The surface the binder covers is a mostly helical face of the target, broken by short loops, where acidic and basic side chains lie close to small greasy patches. The target is putative heat shock protein HspR from Microbacterium oxydans, and the chain shown may be only one of its domains. HspR proteins are known as repressors of heat shock genes.

Target sequence: MDSSAHTRPVYTMSIAAELLNLPPATLRLYERKGLIDPARTEGGTRRYSAEDIDRMRRIAELQTDGVNLTGIGHVMGLQDENAELRASLDRHEPR

The binder is an antibody Fv. H: marks its heavy chain and L: its light chain, each numbered sequentially, while residues without a prefix belong to the target. Structures and outcomes here are all computed by a prediction model, not measured, and real binding may differ.

Starting design, the first baseline: VH: EVKLDETGGGLVQPGRPMKLSCVASGFTVSEYFINWVRQSPEKGLEWVAQIQEGDDGPETYYSDSVKGRFTISRDDSKSSVYLQMNNLRAEDMGIYYCTSNINFSIYWGQGTLVTVSA VL: DVVMTQTPLSLPVSLGDQASISCRSSQSLQPIYGKASLHWYLQKPGQSPKLLIYKVSNRASGVPDRFSGSGSGTDFTLKISRVEAEDLGVYFCSQQNFIPITFGGGTKLEIK

This is the structural model for those sequences.
């Protein structure tokens, strides 16, 4: 049931941008700011996983909330840490 | 206190240029995206352009109706965002607002009226 | 582009009435987390739009609790439990999930 398990990088930038309804330049901005780290083919072409697309959608949503990109990095880091702590709790006390 | 203040509107003949200014206070203008939105009786509220956050060379986006004619820009030393409008048409008439999303809220200026008349 | 459709276009009321305004989007605004970036504004004559409801249901600062918002996906509603004279004007919904940002056509709340 955990969609985050789908980490295989299969989407091109053009497809990812289309799915997100964002300009490709915005996806490059997120990468330049260190908010996303997509896989690359041997030829250097970016490939995005479903997890990458979900992260970029979260970034765009936070940006729309008026959080600047530096602040988004902190929020996403805290969200990631929270998710890991909750997963750890489920492994020890599944309730 | 966040404030946005538009100036530069007025009467202009079709085909002529006009430049709008949006002066920001209460936040650092380069840290948030800024939109221009216009309002007319015929088309209602219509998004015009956006300038993204970032220092030198921020990304800019335009509606199809103004692409190629309008340029959004920013001068951080004056805490200002500009809309350069070239080749104005009757359908560009309306009240122009600058807006920004800041800390889980959305702020609008008071607007500046652009009238395009032969 | 996401089309936002508001109904009704005009809503005559008596003071003290309940009012309900619908906003529908041409595609889902459902985000990965939280609520849609679907916002409500009130515009009084001679003024700019003022934020009423942020992200579906969060009242902006200073907005009375007689205003409430709800909805998800493509269907959203603004309700006013007891209309007061200061509530008269034109209401707009807007989505910011997608570029271009798009707005509803407006609903004029006016005295019957």
């Amino acid at each position: 049931m955990d969609s985050s398990a789908h980490t295989r990088p299969v989407y091109t930038m053009s497809i990812a941008a289309e799915l997100l309804n964002l300009p490709p330049a915005t996806l490059r901005l997120y990468e330049r700011k260190g908010l996303i780290d997509p896989a690359r083919t041997e030829g250097g072409t970016r490939r995005y996983s479903a997890e990458d697309i979900d992260r970029m959608r979260r970034i765009a949503e936070l940006q729309t909330d008026g959080v600047n990109l530096t602040g988004i990095g902190h929020v996403m880091g805290l969200q990631d840490e929270n998710a890991e702590l909750r997963a750890s709790l489920d492994r020890h006390e599944p309730r | 206190e966040v404030k946005l203040d538009e100036t530069g509107g007025g009467l202009v003949q079709p085909g002529r240029p006009m430049k709008l200014s949006c002066v920001a206070s209460g936040f650092t203008v380069s840290e948030y995206f800024i939109n221009w939105v216009r309002q007319s009786p015929e088309k209602g509220l219509e998004w015009v352009a956006q300038i993204q956050e970032g220092d030198d060379g921020p990304e800019t986006y335009y509606s199809d109706s103004v692409k190629g004619r309008f340029t959004i820009s920013r001068d951080d030393s004056k805490s200002s965002v500009y809309l350069q409008m070239n080749n104005l048409r009757a359908e560009d008439m309306g009240i122009y607002y600058c807006t920004s999303n800041i800390n889980f809220s959305i702020y609008w200026g008071q607007g500046t009226l652009v009238t395009v008349s032969a | 582009d996401v089309v936002m459709t508001q109904t009704p276009l005009s809503l005559p009321v008596s003071l003290g009435d309940q009012a309900s305004i619908s906003c529908r989007s041409s595609q889902s605004l459902q985000p990965i987390y939280g609520k849609a970036s679907l916002h409500w504004y009130l515009q009084k004559p001679g003024q700019s739009p003022k934020l009423l409801i942020y992200k579906v249901s969060n009242r902006a600062s200073g907005v009375p609790d007689r205003f409430s918002g709800s909805g998800s996906g493509t269907d959203f509603t603004l309700k006013i439990s007891r209309v007061e004279a200061e509530d008269l004007g034109v209401y707009f919904c807007s989505q910011q999930n997608f570029i271009p940002i798009t707005f509803g056509g407006g609903t004029k709340l006016e005295i019957k």

The acidic residues E61 and D65 sit on a helix of this face, with R57 and R58 nearby. A loop through G66, V67 and N68 leads to L69. The model settles on no trustworthy pose for the starting design, so its contacts are unknown.

Q: The first round combines H:S105G, in CDR-H3, with L:S37N, in CDR-L1. How does the pair compare with the baseline?

A: It is predicted to bind worse, and the baseline stays. Neither version has a reliable pose, so no contact explains the drop. Glycine does loosen a loop, which may not help CDR-H3, but the two substitutions can't be separated.

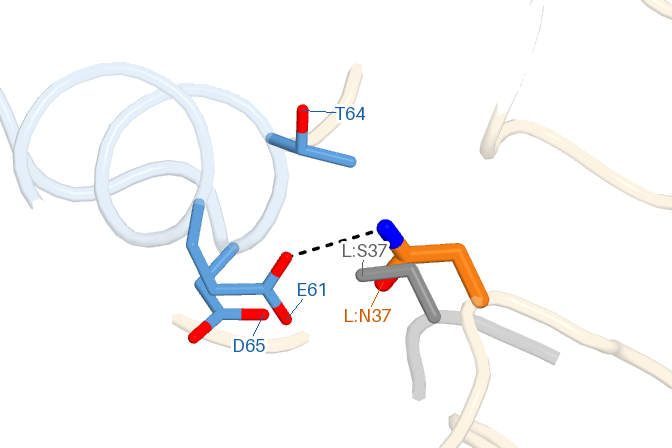
L:S37N, with the old side chain in gray, the new one in orange and the target's E61, T64 and D65 in blue. Dashes in these pictures mark polar contacts in a single prediction; only those that persist from model to model count as bonds in the text.

Q: H:F104N replaces an aromatic side chain in CDR-H3 with a small polar one. What happens?

A: This substitution is predicted to bind worse than the baseline, which is kept. With no dependable pose before or after, the cause is open. Losing a large greasy surface is a reasonable suspicion.

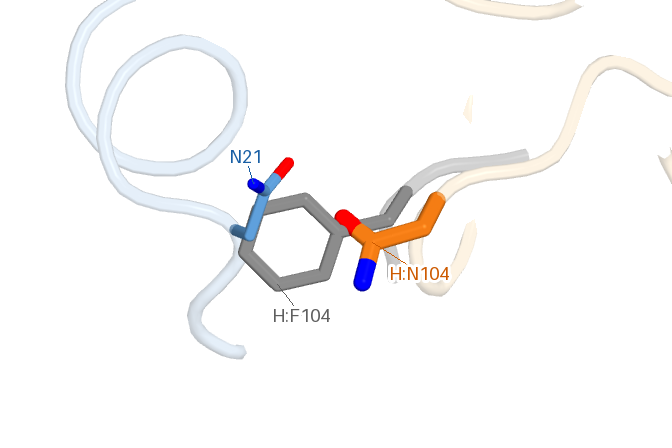
H:F104N, with the old binder laid onto the new pose and the target's N21 drawn.

Q: What if H:F104L keeps that position greasy but not aromatic, while L:F98Y adds a hydroxyl in CDR-L3?

A: Again the design is predicted to bind worse, and the baseline does not move. Leucine lacks the flat ring of phenylalanine, which may matter, but L:F98Y could equally share the blame. The pose is still too uncertain to say.

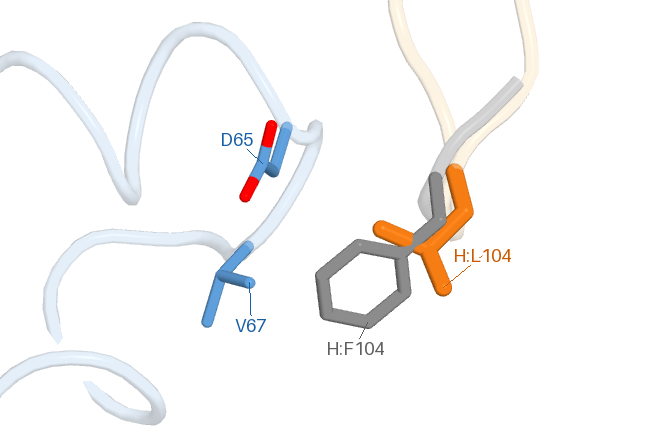
H:F104L beside the target's D65 and V67.

Q: L:I32E puts an acid in CDR-L1, and L:Q96A trims a side chain in CDR-L3. Where does the pair land?

A: It is predicted to bind about as well as the baseline, so nothing is carried forward. Without a firm pose, the contacts can't show whether both substitutions are neutral or one offsets the other.

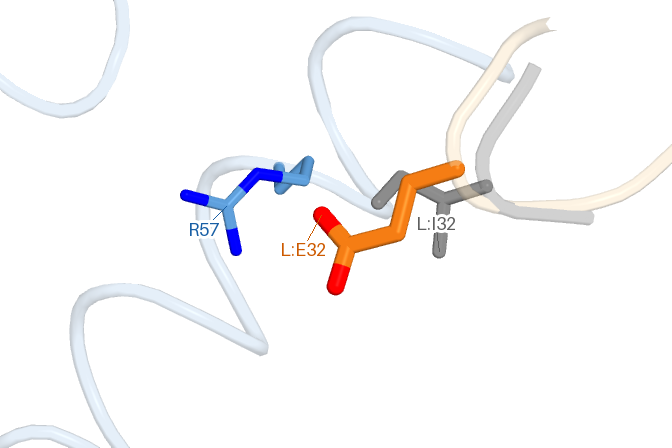
L:I32E, with the old binder laid onto the new pose and the target's R57 drawn.

Q: L:P31R swaps a rigid, uncharged residue in CDR-L1 for a long, positive one. Does the prediction shift?

A: Yes, it is predicted to bind better and becomes the new baseline. L:R31 now lies against E61 and forms a salt bridge with it, in a pose the model trusts. Opposite charges meeting is the likely reason, since proline has no charge to offer.

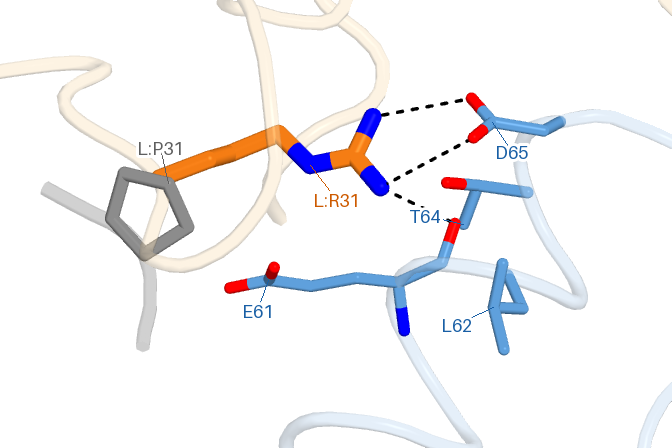
L:P31R with the target's E61, L62, T64 and D65.

Q: On this baseline H:F104 packs on D65 and V67, and L:F98 only grazes N21. What follows from H:F104G with L:F98H?

A: The pair is predicted to bind worse, and the baseline holds. H:F104 also shares a backbone-to-backbone hydrogen bond with D65, and the reliable pose that showed these contacts is lost. Glycine has no side chain to cover V67, a plausible cost, though L:F98H changed too.

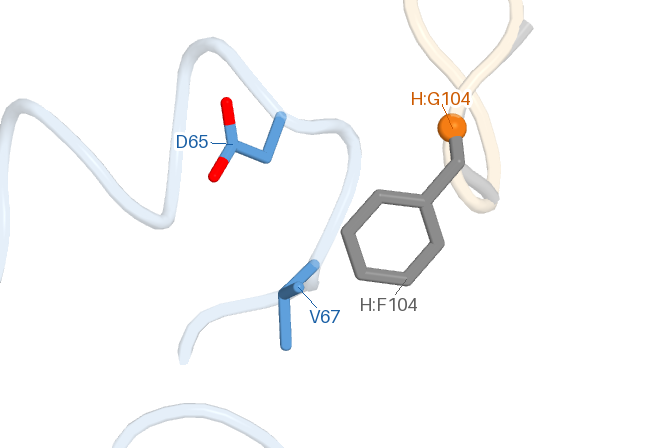
H:F104G beside the target's D65 and V67.

Q: H:S105Q lengthens a polar side chain near the end of CDR-H3. What does it do?

A: It is predicted to bind better and is carried forward. Yet neither serine nor glutamine holds a steady contact with the target. Elsewhere, H:E59 moves from A25 to P23, H:F33 leaves T64, and H:Q52 loses a hydrogen bond to Q63. These shifts don't explain the gain.

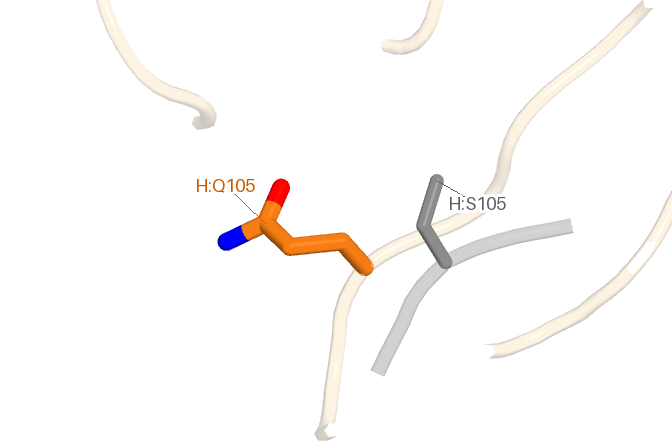
H:S105Q, with no target residue close enough to be drawn.

Q: L:I32 packs on R57, and its backbone hydrogen-bonds to E61. What does L:I32E do on its own here?

A: It is predicted to bind far worse, so the baseline stays. The glutamate gains a salt bridge with R57 but comes near the like-charged D54, and the backbone bond to E61 disappears. L:R31 also loses a salt bridge with D65. Adding negative charge to an already acidic neighborhood probably costs more than R57 repays.

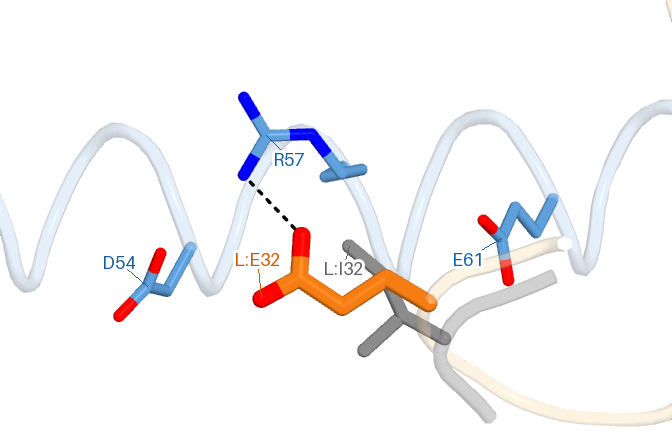
L:I32E with the target's D54, R57 and E61.

Q: H:N103 in CDR-H3 touches the target through a backbone-to-backbone hydrogen bond with G66. How does H:N103Q, one step longer, fare?

A: It is predicted to bind far worse and is dropped. The bond to G66 survives, and H:Q52 even gains packing on L29 and a hydrogen bond to Q63. H:E59 leaves P23, and L:Y54 loses its hydrogen bond to D65. Nothing in this accounts for so large a fall.

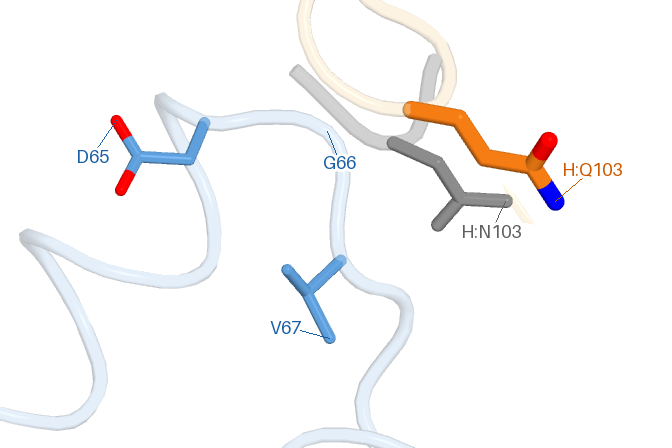
H:N103Q with the target's D65, G66 and V67.

Q: H:E53, in CDR-H2, hydrogen-bonds to Q63 and to the backbone of L69, and packs on N68 and L69. What does the charge reversal H:E53R bring?

A: It is predicted to bind worse, and the baseline is unchanged. Only the packing on L69 remains. The arginine finds no charged partner, and leaving a charge unpaired against a greasy leucine is a likely penalty.

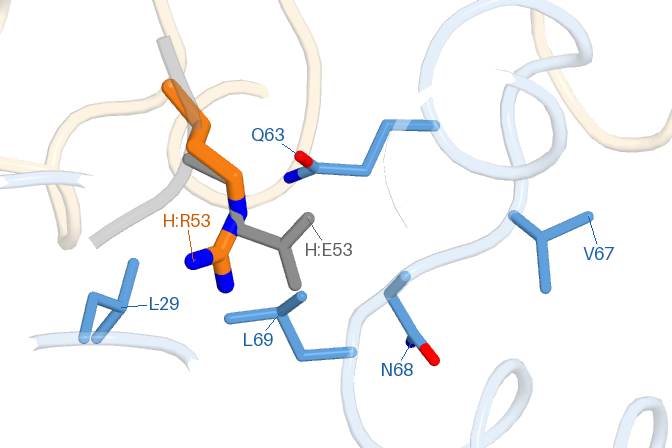
H:E53R with the target's L29, Q63, V67, N68 and L69.

Q: H:N101 in CDR-H3 uses its side chain to hydrogen-bond to the backbone of T64. What does H:N101D change?

A: The design is predicted to bind worse, leaving the baseline in place. The bond to T64 goes, and the aspartate merely brushes T64, D65 and G66. A new negative charge beside D65 is probably unwelcome.

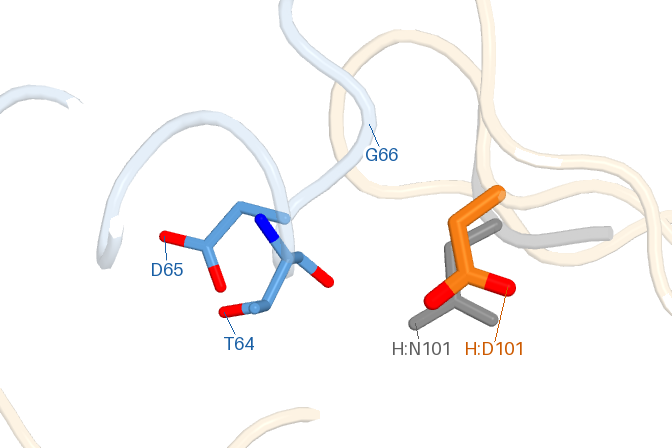
H:N101D with the target's T64, D65 and G66.

Q: L:Y33 in CDR-L1 packs on R58, and L:Y54, a framework residue, hydrogen-bonds to D65. What if L:Y33L and L:Y54F remove both hydroxyls?

A: Together they are predicted to bind better, and both enter the baseline. L:L33 packs on L62 as well as R58 and keeps its backbone hydrogen bond to E61. L:F54 trades its bond to D65 for packing there. Greasy contact with L62 may help, but the round can't divide the credit.

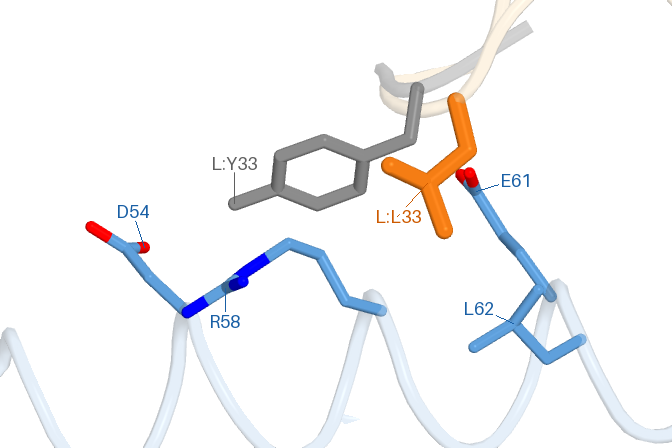
L:Y33L with the target's D54, R58, E61 and L62.

Q: Next, H:E53V removes a charge in CDR-H2 and H:N103W places a large aromatic in CDR-H3. Better or worse?

A: The pair is predicted to bind better and becomes the baseline. H:V53 gives up the hydrogen bonds to Q63 and L69 but still packs on L69. H:W103 keeps the backbone bond with G66 and adds packing on V67 and G71. More greasy contact over this loop is the likely gain, shared between two untested halves.

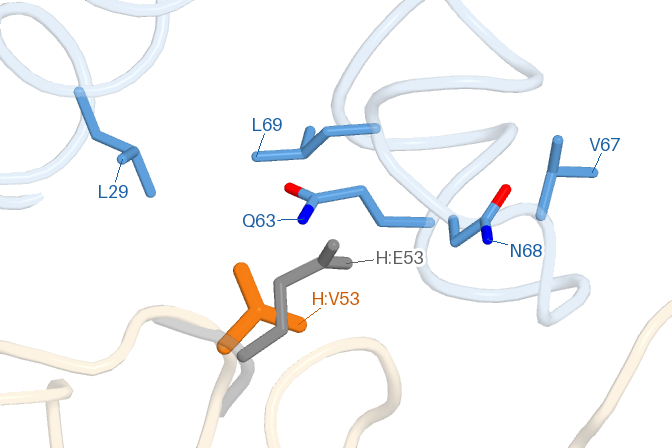
H:E53V with the target's L29, Q63, V67, N68 and L69.

Q: H:F33 in CDR-H1 packs on Q63, while L:S37 scarcely reaches T64 and D65. How do H:F33L and L:S37Q do together?

A: They are predicted to bind worse, so neither is kept. L:Q37 does gain packing on T64 and a hydrogen bond to D65, and H:L33 still packs on Q63, but L:K55 no longer packs on D65. Leucine's lack of an aromatic ring may count against it, though the pairing leaves that unproven.

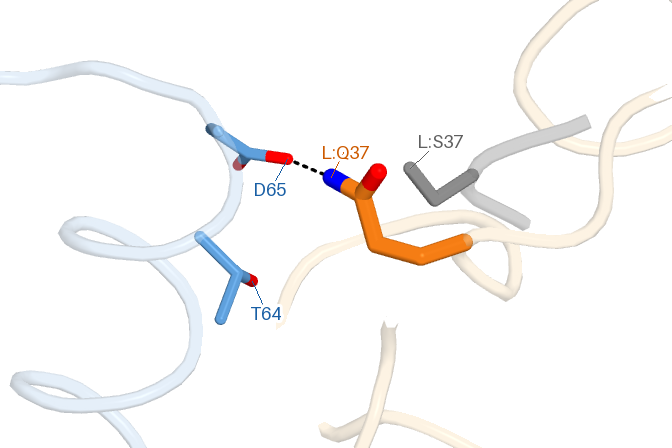
L:S37Q with the target's T64 and D65.

Q: H:F33S shrinks that same CDR-H1 position by itself. What is the result?

A: It is predicted to bind far worse, and the baseline stands. Serine is probably too small to replace the ring, since its steady contact with Q63 vanishes. New packing by H:Y61 on P23 and L:F54 on D65 does not make up for it.

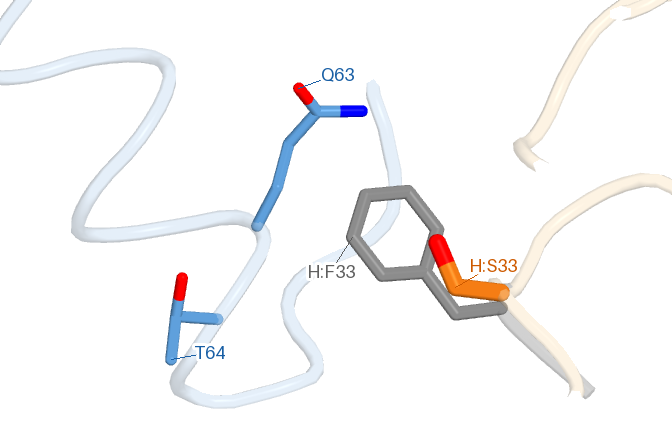
H:F33S with the target's Q63 and T64.

Q: H:F33L returns, now with H:I102S, at a CDR-H3 position that only skims G66. What does this pair do?

A: It is predicted to bind far worse and is not adopted. The model no longer settles on a reliable pose, so lost contacts can't be traced one by one. Both substitutions remove greasy surface, which may be why, but neither can be blamed alone.

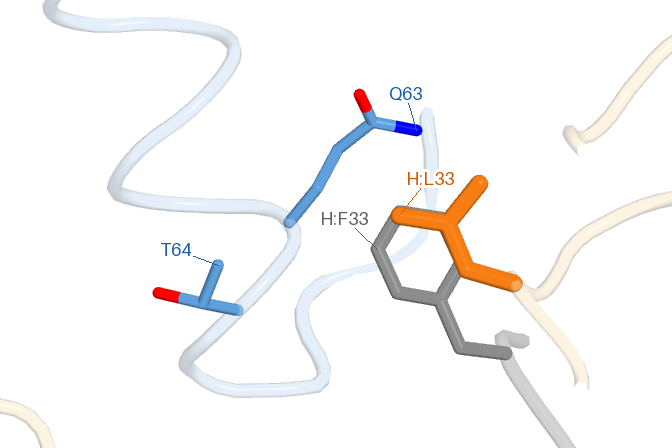
H:F33L with the target's Q63 and T64.

Q: Which design is the overall best?

A: It is the baseline carrying H:E53V, H:N103W, H:S105Q, L:P31R, L:Y33L and L:Y54F. It is predicted to bind far better than the starting design, in a pose the model trusts.

Best design: VH: EVKLDETGGGLVQPGRPMKLSCVASGFTVSEYFINWVRQSPEKGLEWVAQIQVGDDGPETYYSDSVKGRFTISRDDSKSSVYLQMNNLRAEDMGIYYCTSNIWFQIYWGQGTLVTVSA VL: DVVMTQTPLSLPVSLGDQASISCRSSQSLQRILGKASLHWYLQKPGQSPKLLIFKVSNRASGVPDRFSGSGSGTDFTLKISRVEAEDLGVYFCSQQNFIPITFGGGTKLEIK

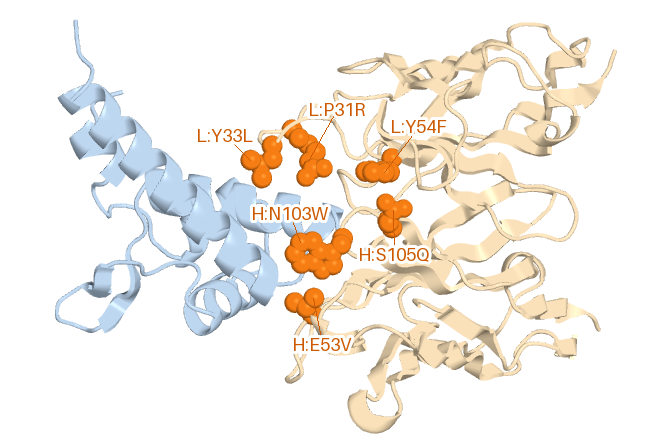
The whole final complex, with the target in pale blue, the binder in pale orange and the side chains that differ from the start as orange spheres.

Q: What does this target want from a binder?

A: The predictions favor positive charge facing E61 and D65. L:R31 pairs with both, and L:K55, never varied, pairs with D65. Beside them, L:32 should stay greasy: glutamate there is neutral in a pair without a clear pose, but far worse alone. Leucine at L:33 looks favorable, though it arrived with L:Y54F.

On the heavy chain, aromatics suit H:33, over Q63, and H:104, over D65 and V67. Serine at H:33 and asparagine at H:104 each do worse alone, while the leucine swaps were tried only in pairs. H:N101 is best left able to hydrogen-bond to T64, without an acid's charge. Valine at H:53 and tryptophan at H:103 suit the stretch from V67 to G71 as a pair, whereas arginine at H:53 and glutamine at H:103 do not. Glutamine at H:105 is favored for reasons the contacts don't show.

The things to avoid are added acids near D54 and D65, unpaired charge against L69, and small side chains where an aromatic ring covers the helix.